The target is an SLH domain-containing protein from an unclassified Bacillota bacterium, and the sequence used may be just one domain of it. The site is a surface of loops, approached by an antibody Fv with a heavy chain (HC) and a light chain (LC), each numbered sequentially. Every structure and binding effect here comes from computation, not measurement.

Target: MNAPVSRAEFVHILYGSMPADRYTARNSVSDNAIPDVKTGDAYAAEIYAFYRAGILTGSDQSGTFRPASSIQRCEVAAILVRMFTEAERVSITLN

Starting Fv, the first baseline: VH: QVQLVQSGAEVKKPGSSVKVSCKVSGGSFGDNRINWVRQAPGQGLEWMGRIIPGYGNTNYAQKFQGRVTITADESTSTAYMELSSLRSEDTAVYYCARRDKETGLSIWGQGTMVTVSS VL: DIQMTQSPSSLSASVGDRVTITCQASQDIRKFLNWYQHKPGKAPNLLISDASTLQTGVPSRFSGSGSGTHFTFTISSLQPEDIATYYCQHTFKSPPWTFGQGTKLEIK

A model of the two together, with the target as the first chain:
Amino acid sequence: MNAPVSRAEFVHILYGSMPADRYTARNSVSDNAIPDVKTGDAYAAEIYAFYRAGILTGSDQSGTFRPASSIQRCEVAAILVRMFTEAERVSITLN
Amino acid sequence: QVQLVQSGAEVKKPGSSVKVSCKVSGGSFGDNRINWVRQAPGQGLEWMGRIIPGYGNTNYAQKFQGRVTITADESTSTAYMELSSLRSEDTAVYYCARRDKETGLSIWGQGTMVTVSS
Amino acid sequence: DIQMTQSPSSLSASVGDRVTITCQASQDIRKFLNWYQHKPGKAPNLLISDASTLQTGVPSRFSGSGSGTHFTFTISSLQPEDIATYYCQHTFKSPPWTFGQGTKLEIK
């Protein structure tokens, strides 16, 4: 048994569970606008895709993701609902 | 009330560099975007770049890539914009600005006039 | 990069006139467009965000509309203090957050 799955690794796993065309961008989230996720970071493309699709919104008003933290069960539930129910996806703008 | 106070006017020679400061008071600094916008005489507003101060994330307009460096010092709540290899067409008023809750830049510094002449 | 084209580049109007300025984006920017007023010697002033949201303290004679690639800014009854240059700016997706070239508004 390895270390717990990080939030970034969890997003990577979930991203791969549906075709990429299910993640239509609805939000304006610029490159490097997620404070703790830069465009060269591990799984950054998938994390940004989820922010742009409104599946992720961050942990604070600045949009902070916390890629190395463990994910909570309530967060998993919110992500899954948004993945499968487009009406539940959230509007956010990060520049 | 958040205020952005910029450093004073500067006169520079071509080929040199300028570093303009933008001190933020009355609000949080580290997780709020600081944008830099300039206006040359008789020209429109031109977006140059942005930083997230506590994390160091930057984006630059391609026109300035390689000449502009935007930095931040959390201990003084101050952002900096440095423009190198100055030319006469870099003569402009340089502004720092940030958003409040909306996408637009609602909070602006007073502007810093930079004059590049030989 | 997304190009922002304003029309007209300048105009003169009388106090009380309805003034309309347009902004065209080179690609679909949804509603992510802001309008600024810029007076000489002052910092730019955000009037409207996200195409139509009037900022706190901005007079109701100012309004904005549009989505996609075509946006309109209107002053319903021009006042003397409205002499300024007006700029649109997009904030869609990826930098640069380009401004339109500006529209200089003067009183006849």
């Amino acid at each position: 048994m390895n270390a717990p799955v990080s939030r970034a690794e969890f997003v990577h796993i979930l991203y791969g569970s549906m075709p990429a065309d299910r993640y239509t961008a609805r939000n304006s989230v610029s490159d490097n606008a997620i404070p703790d996720v830069k465009t060269g970071d591990a799984y950054a493309a998938e994390i940004y895709a989820f922010y742009r699709a409104g599946i992720l919104t961050g942990s604070d008003q600045s949009g902070t993701f916390r890629p190395a933290s463990s994910i909570q069960r309530c967060e998993v539930a919110a992500i899954l609902v948004r993945m499968f129910t487009e009406a539940e996806r959230v509007s956010i703008t990060l520049n | 009330q958040v205020q952005l106070v910029q450093s004073g006017a500067e006169v520079k020679k071509p080929g040199s560099s300028v570093k303009v400061s933008c001190k933020v008071s009355g609000g949080s600094f580290g997780d709020n975007r600081i944008n830099w916008v300039r206006q040359a005489p008789g020209q429109g507003l031109e977006w140059m770049g942005r930083i997230i101060p506590g994390y160091g994330n930057t984006n630059y307009a391609q026109k300035f890539q390689g000449r502009v460096t935007i930095t931040a010092d959390e201990s003084t709540s101050t952002a900096y914009m440095e423009l190198s290899s100055l030319r006469s067409e870099d003569t402009a008023v340089y502004y720092c600005a940030r958003r409040d809750k909306e996408t637009g830049l609602s909070i602006w510094g007073q502007g810093t006039m930079v004059t590049v002449s030989s | 990069d997304i190009q922002m084209t304003q029309s007209p580049s300048s105009l003169s109007a009388s106090v009380g006139d309805r003034v309309t300025i347009t902004c065209q984006a080179s690609q679909d920017i949804r509603k992510f467009l802001n309008w600024y007023q810029h007076k000489p010697g002052k910092a730019p002033n955000l009037l409207i965000s996200d195409a139509s949201t009037l900022q706190t303290g901005v007079p109701s004679r100012f309004s904005g509309s549009g989505s996609g690639t075509h946006f309109t800014f209107t002053i319903s009854s021009l006042q003397p203090e409205d002499i300024a240059t007006y700029y649109c700016q997009h904030t869609f997706k990826s930098p640069p957050w380009t401004f339109g070239q500006g529209t200089k508004l003067e009183i006849k």

The first mutant changes HC arginine 33 to histidine and HC isoleucine 52 to methionine, and predicted binding is sharply reduced. In the baseline, Arg33 hydrogen-bonds to the target's Ala33 and Ser62 and rests against Asn95, while Ile52 lies on target Ala33 and Pro35. The mutant cannot be placed reliably, and either substitution could be responsible.

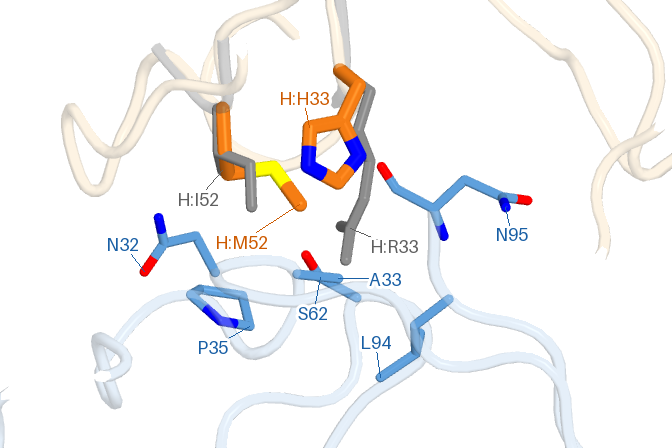
HC arginine 33 to histidine and isoleucine 52 to methionine, overlaid on the earlier pose near target Ala33, Pro35 and Ser62, with old side chains gray, new ones orange and target residues blue. Here and below, any dashes link polar atoms that lie close in one sampled model; the discussion ignores those that don't recur across predictions.

With HC arginine 50 changed to leucine, the modelled interaction gets much weaker. Arg50 lies against the target's terminal Asn95 and hydrogen-bonds to its backbone. Leucine's side chain cannot donate that bond, which may be why no dependable pose emerges.

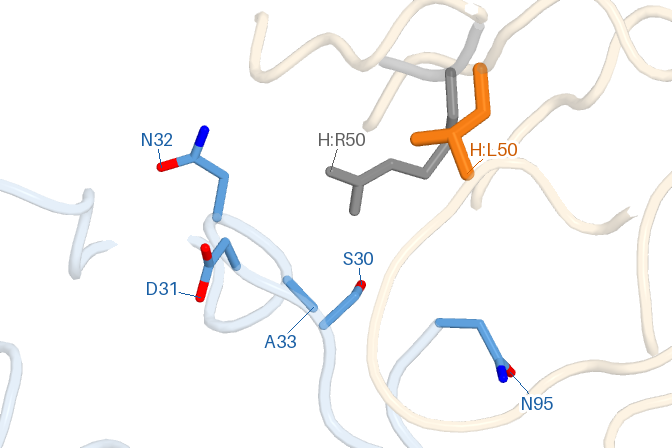
HC arginine 50 to leucine, with target Asp31, Ala33 and Asn95.

Changing HC arginine 33 to tyrosine and HC arginine 99 to valine is computed to be strongly unfavorable, leaving the pose uncertain. Arg99 only grazes target Thr93 and Leu94, so suspicion falls on the loss of Arg33's hydrogen bonds, though the effects are not separated.

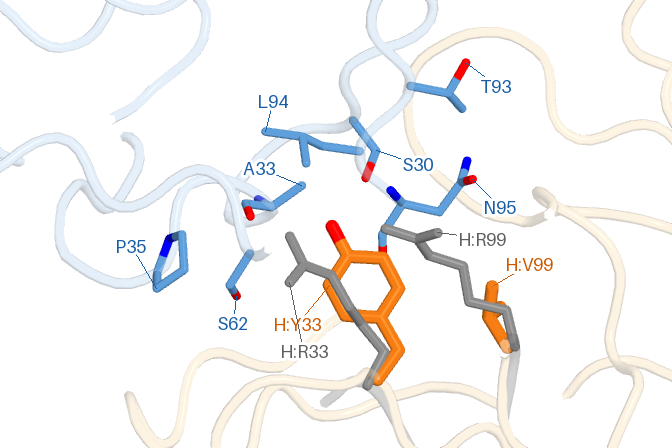
HC arginine 33 to tyrosine and arginine 99 to valine, overlaid on the earlier pose near target Ala33, Ser62 and Thr93.

HC tyrosine 55 to tryptophan leaves predicted binding essentially unchanged. Both rings lie against target Pro35 and Asp36, and contacts elsewhere show a mix of gains and losses. Another aromatic seems acceptable here, but the baseline keeps tyrosine.

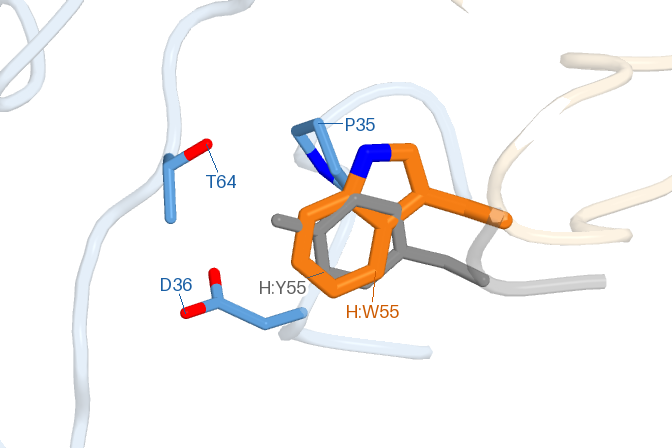
HC tyrosine 55 to tryptophan, with target Pro35 and Asp36.

HC tyrosine 55 to isoleucine gives a poorer predicted binder. Its placement is unreliable, but a branched aliphatic side chain probably covers target Pro35 less well than a flat ring does.

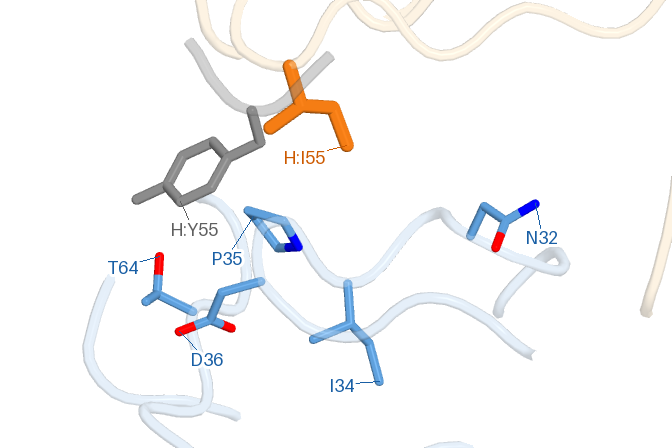
HC tyrosine 55 to isoleucine, with target Pro35, Asp36 and Thr64.

When HC asparagine 57 becomes alanine, predicted binding is reduced. Asn57 hydrogen-bonds to the backbone of target Asn32, Ile34 and Pro35 and sits against Lys38. The mutant has no trustworthy pose, plausibly because a methyl group offers this loop no polar partner.

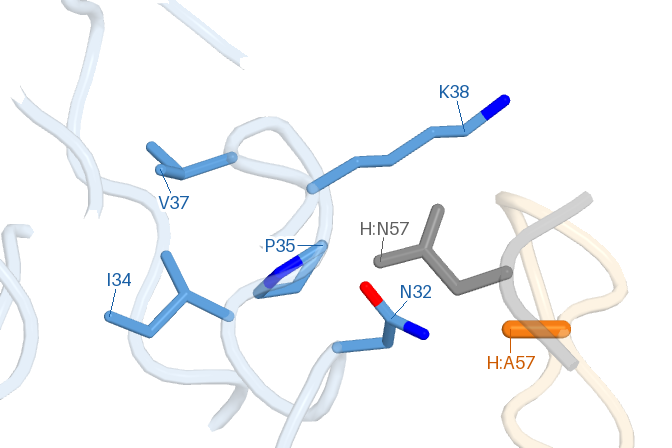
HC asparagine 57 to alanine, with target Asn32, Ile34, Pro35 and Lys38.

Pairing HC aspartate 31 to glutamine with LC lysine 93 to leucine makes no real difference to predicted binding. Gln31 removes a negative charge near target Asp60 and still touches Ser62, but loses the backbone hydrogen bond to it. Leu93 keeps a backbone bond to target Ser28 and meets Arg52, but gives up the bond to Ser30. Gains and losses may cancel, and neither substitution is kept.

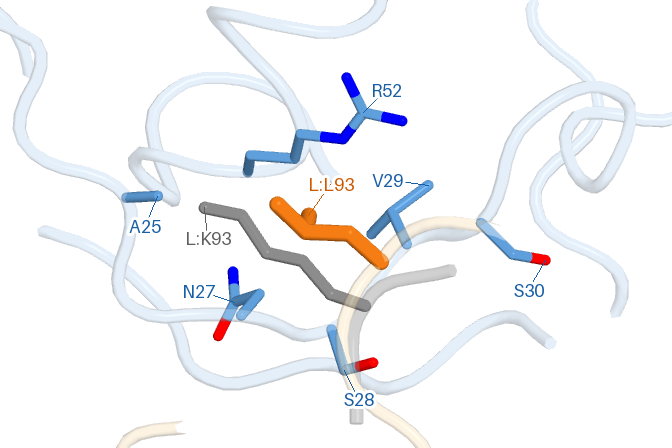
LC lysine 93 to leucine, with target Ser28, Ser30 and Arg52.

The mutant with HC asparagine 59 to leucine and LC lysine 93 to asparagine is a better predicted binder and becomes the baseline. Leu59 gives up a hydrogen bond to the backbone of target Asp31 and only brushes Asn95. Asn93 bonds through its backbone to target Ser28 and Ser30, much as lysine did. Elsewhere, HC Tyr55 gains a hydrogen bond and packing with target Thr64, while HC Asp31 and Arg33 lose some bonding to target Ser62. These contacts do not show which substitution helps.

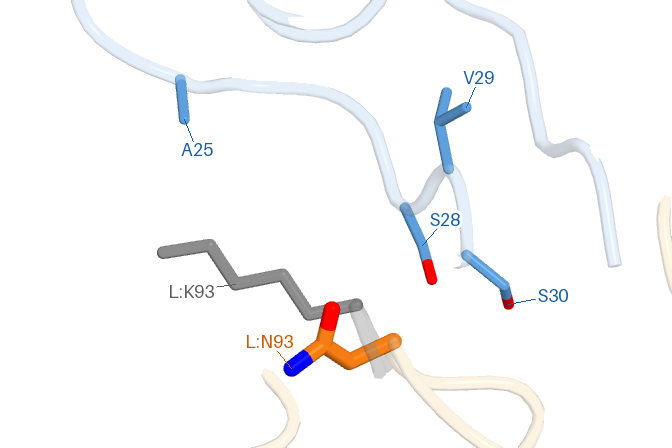
LC lysine 93 to asparagine, with target Ser28 and Ser30.

On this baseline, HC arginine 33 to asparagine plus LC threonine 91 to serine makes the modelled interaction far weaker, with no settled pose. Arg33 now bonds to the backbone of target Ala33, Ser62 and Asn95, a span asparagine is probably too short to cover. Thr91 bonds to target Ser28 and Asn95 through its own backbone, which serine could in principle retain, but it is not tested separately.

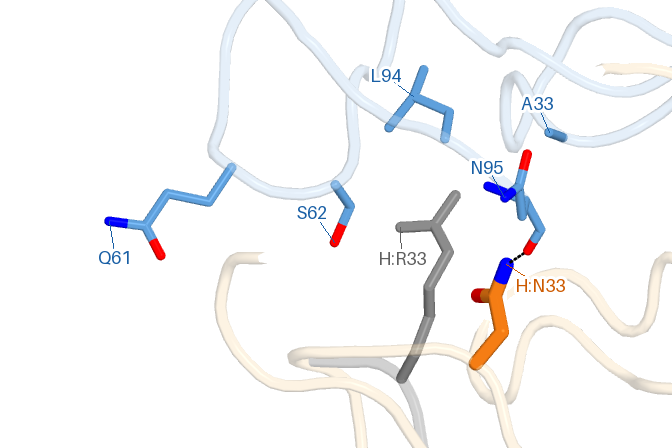
HC arginine 33 to asparagine, with target Ala33, Ser62 and Asn95.

HC arginine 33 to histidine, this time alone, is computed to be highly unfavorable. The pose is again uncertain, and now the loss belongs to this position. Arginine's long reach and hydrogen-bonding guanidinium group seem to link separate target loops in a way histidine, and probably tyrosine and asparagine, cannot.

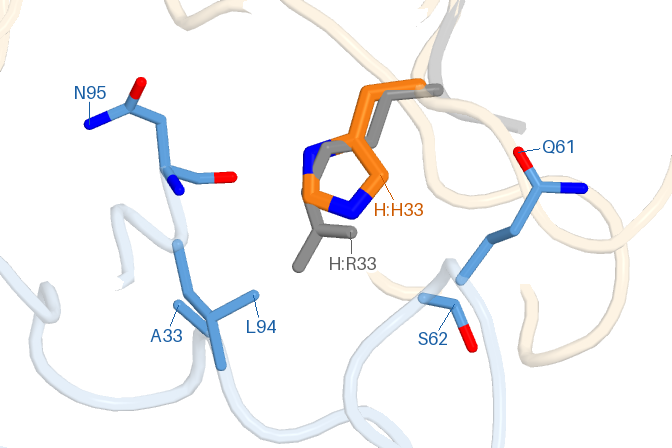
HC arginine 33 to histidine, overlaid on the earlier pose near target Ala33, Ser62 and Asn95.

After HC tyrosine 55 to valine, predicted binding is greatly reduced. The baseline tyrosine lies against target Pro35 and Thr64 and hydrogen-bonds to the latter, whereas the mutant cannot be placed with confidence. Together with the tryptophan and isoleucine results, this suggests that a broad aromatic face matters more than hydrophobicity alone.

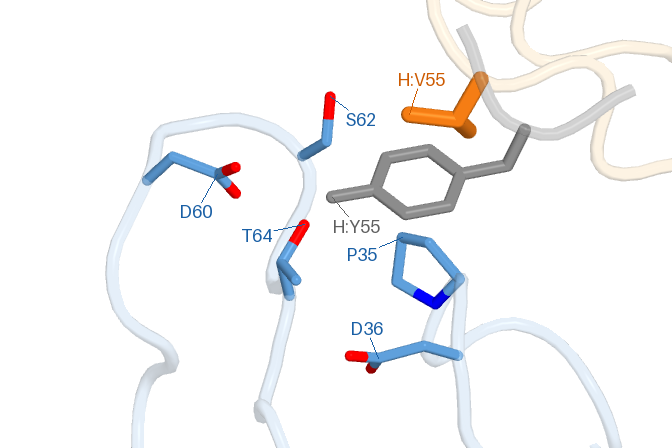
HC tyrosine 55 to valine, with target Pro35 and Thr64.

Combining HC asparagine 57 to aspartate with LC threonine 53 to lysine is computed to be favorable, and both enter the baseline. Asp57 trades hydrogen bonds with the backbone of target Asn32 and Pro35 for a salt bridge with Lys38. LC position 53 has no stable target contact before or after, and HC Ile52 and Tyr55 lose some packing. The salt bridge is the likelier source of the gain, although no mutant isolates it.

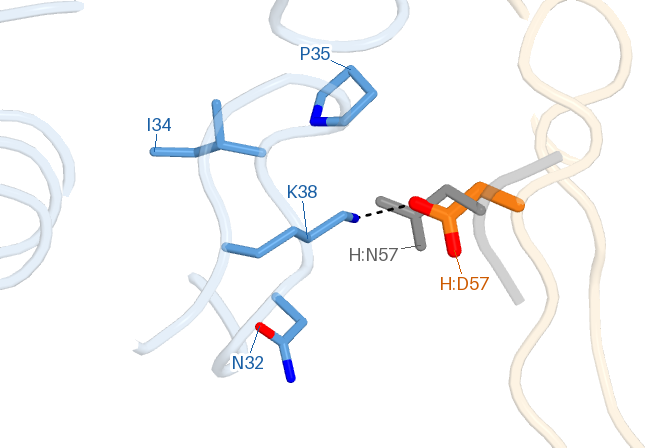
HC asparagine 57 to aspartate, with target Asn32, Pro35 and Lys38.

Changing LC phenylalanine 32 to leucine makes the modelled interaction weaker. The ring lies across target Asn27 and Ser28, while leucine reaches only Ser28, and HC Arg33 also stops packing against target Asn95. The smaller side chain apparently covers too little of this loop.

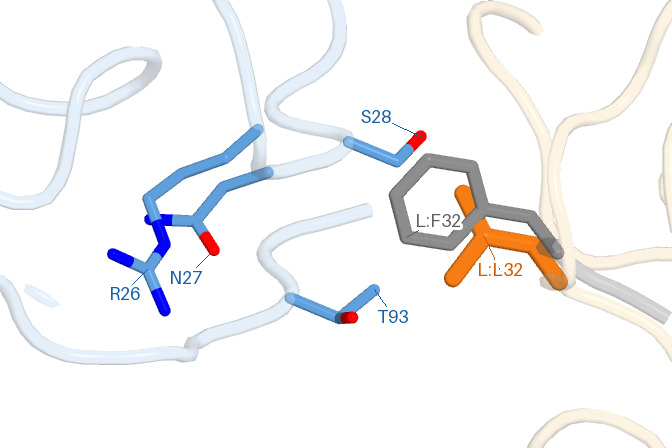
LC phenylalanine 32 to leucine, with target Asn27 and Ser28.

With HC glutamate 102 changed to tyrosine, predicted binding is greatly improved, and the mutant becomes the baseline. Glutamate had no lasting target contact, whereas the ring settles against target Val90 and Ile92, a hydrophobic patch poorly suited to a carboxylate. Its neighbors adjust too: HC Lys101 gains hydrogen bonds to the backbone of target Thr57 and Asp60, and HC Arg99 replaces Thr103 in packing on target Thr93. HC Arg33 and Arg99 lose their bonds to the backbone of target Asn95 and Thr93, respectively. The gain probably reflects both the new packing and the rearranged HC CDR3 contacts.

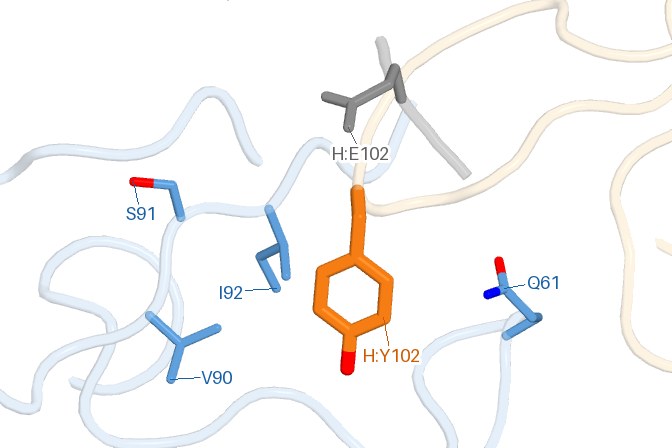
HC glutamate 102 to tyrosine, with target Val90 and Ile92.

LC lysine 31 to aspartate leaves predicted binding about where it was and is not retained. Lysine only skims target Arg26 and Ser91, and aspartate makes no persistent contact. Charge seems to matter little at this edge.

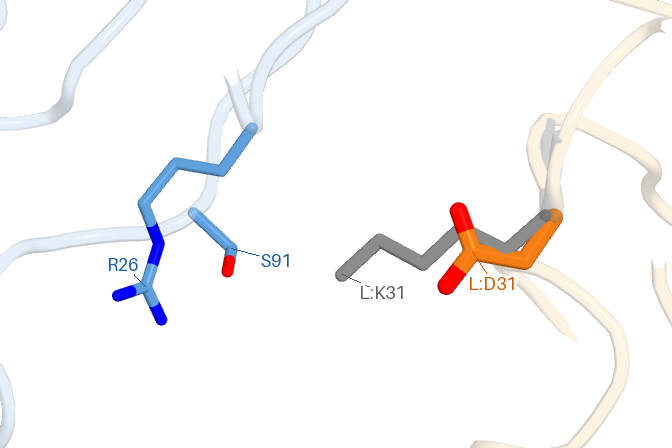
LC lysine 31 to aspartate, with target Arg26 and Ser91.

HC lysine 101 to glutamate yields a much poorer predicted binder. Lys101 bonds to the backbone of target Thr57 and Asp60, lies along Gln61, Ile92 and Leu94, and uses its own backbone to bond with Gln61 and Thr93. Glutamate holds none of these contacts, and HC Tyr102 leaves target Val90 and Ile92 as some earlier contacts return. A carboxylate cannot donate hydrogen bonds to backbone carbonyls and may be repelled by Asp60, so lysine likely anchors this loop.

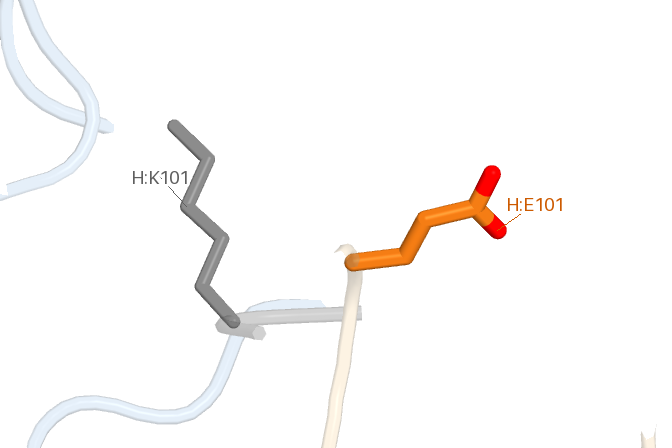
HC lysine 101 to glutamate, with the old binder overlaid on the new pose and no target residue close enough to draw.

The best design is the baseline carrying HC Asp57, Leu59 and Tyr102 with LC Lys53 and Asn93. It is a far better predicted binder than the starting Fv, and its interface is modelled with confidence.

Final Fv: VH: QVQLVQSGAEVKKPGSSVKVSCKVSGGSFGDNRINWVRQAPGQGLEWMGRIIPGYGDTLYAQKFQGRVTITADESTSTAYMELSSLRSEDTAVYYCARRDKYTGLSIWGQGTMVTVSS VL: DIQMTQSPSSLSASVGDRVTITCQASQDIRKFLNWYQHKPGKAPNLLISDASKLQTGVPSRFSGSGSGTHFTFTISSLQPEDIATYYCQHTFNSPPWTFGQGTKLEIK

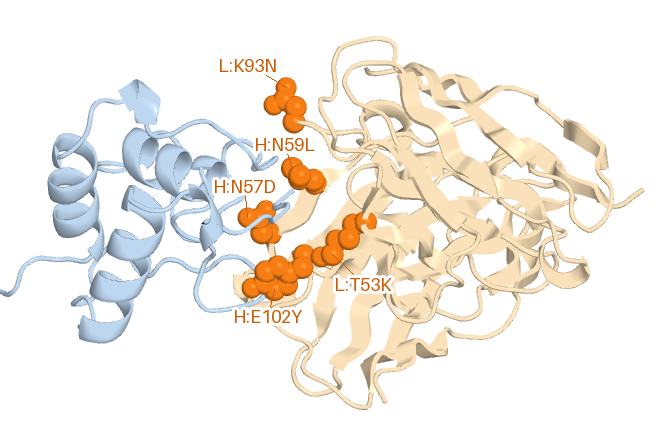
The whole final complex, with the target pale blue, the binder pale orange and the side chains that differ from the start as orange spheres.

For this target, the predictions favor long, positively charged hydrogen-bond donors facing exposed backbone: HC Arg33 toward target Ala33 and Ser62, HC Arg50 toward Asn95, and HC Lys101 toward Thr57 and Asp60. They also favor aromatic rings, with HC Tyr102 on target Val90 and Ile92, HC Tyr55 on Pro35, and LC Phe32 along Arg26 to Ser28. Aspartate at HC 57, opposite target Lys38, and asparagine at LC 93, beside target Ser28 and Ser30, appear suitable, though each improved the prediction only as part of a pair. The models argue against replacing HC Arg33 or Arg50, putting aliphatic side chains at HC 55 or LC 32, trimming HC 57 to alanine, or placing glutamate at HC 101 or 102.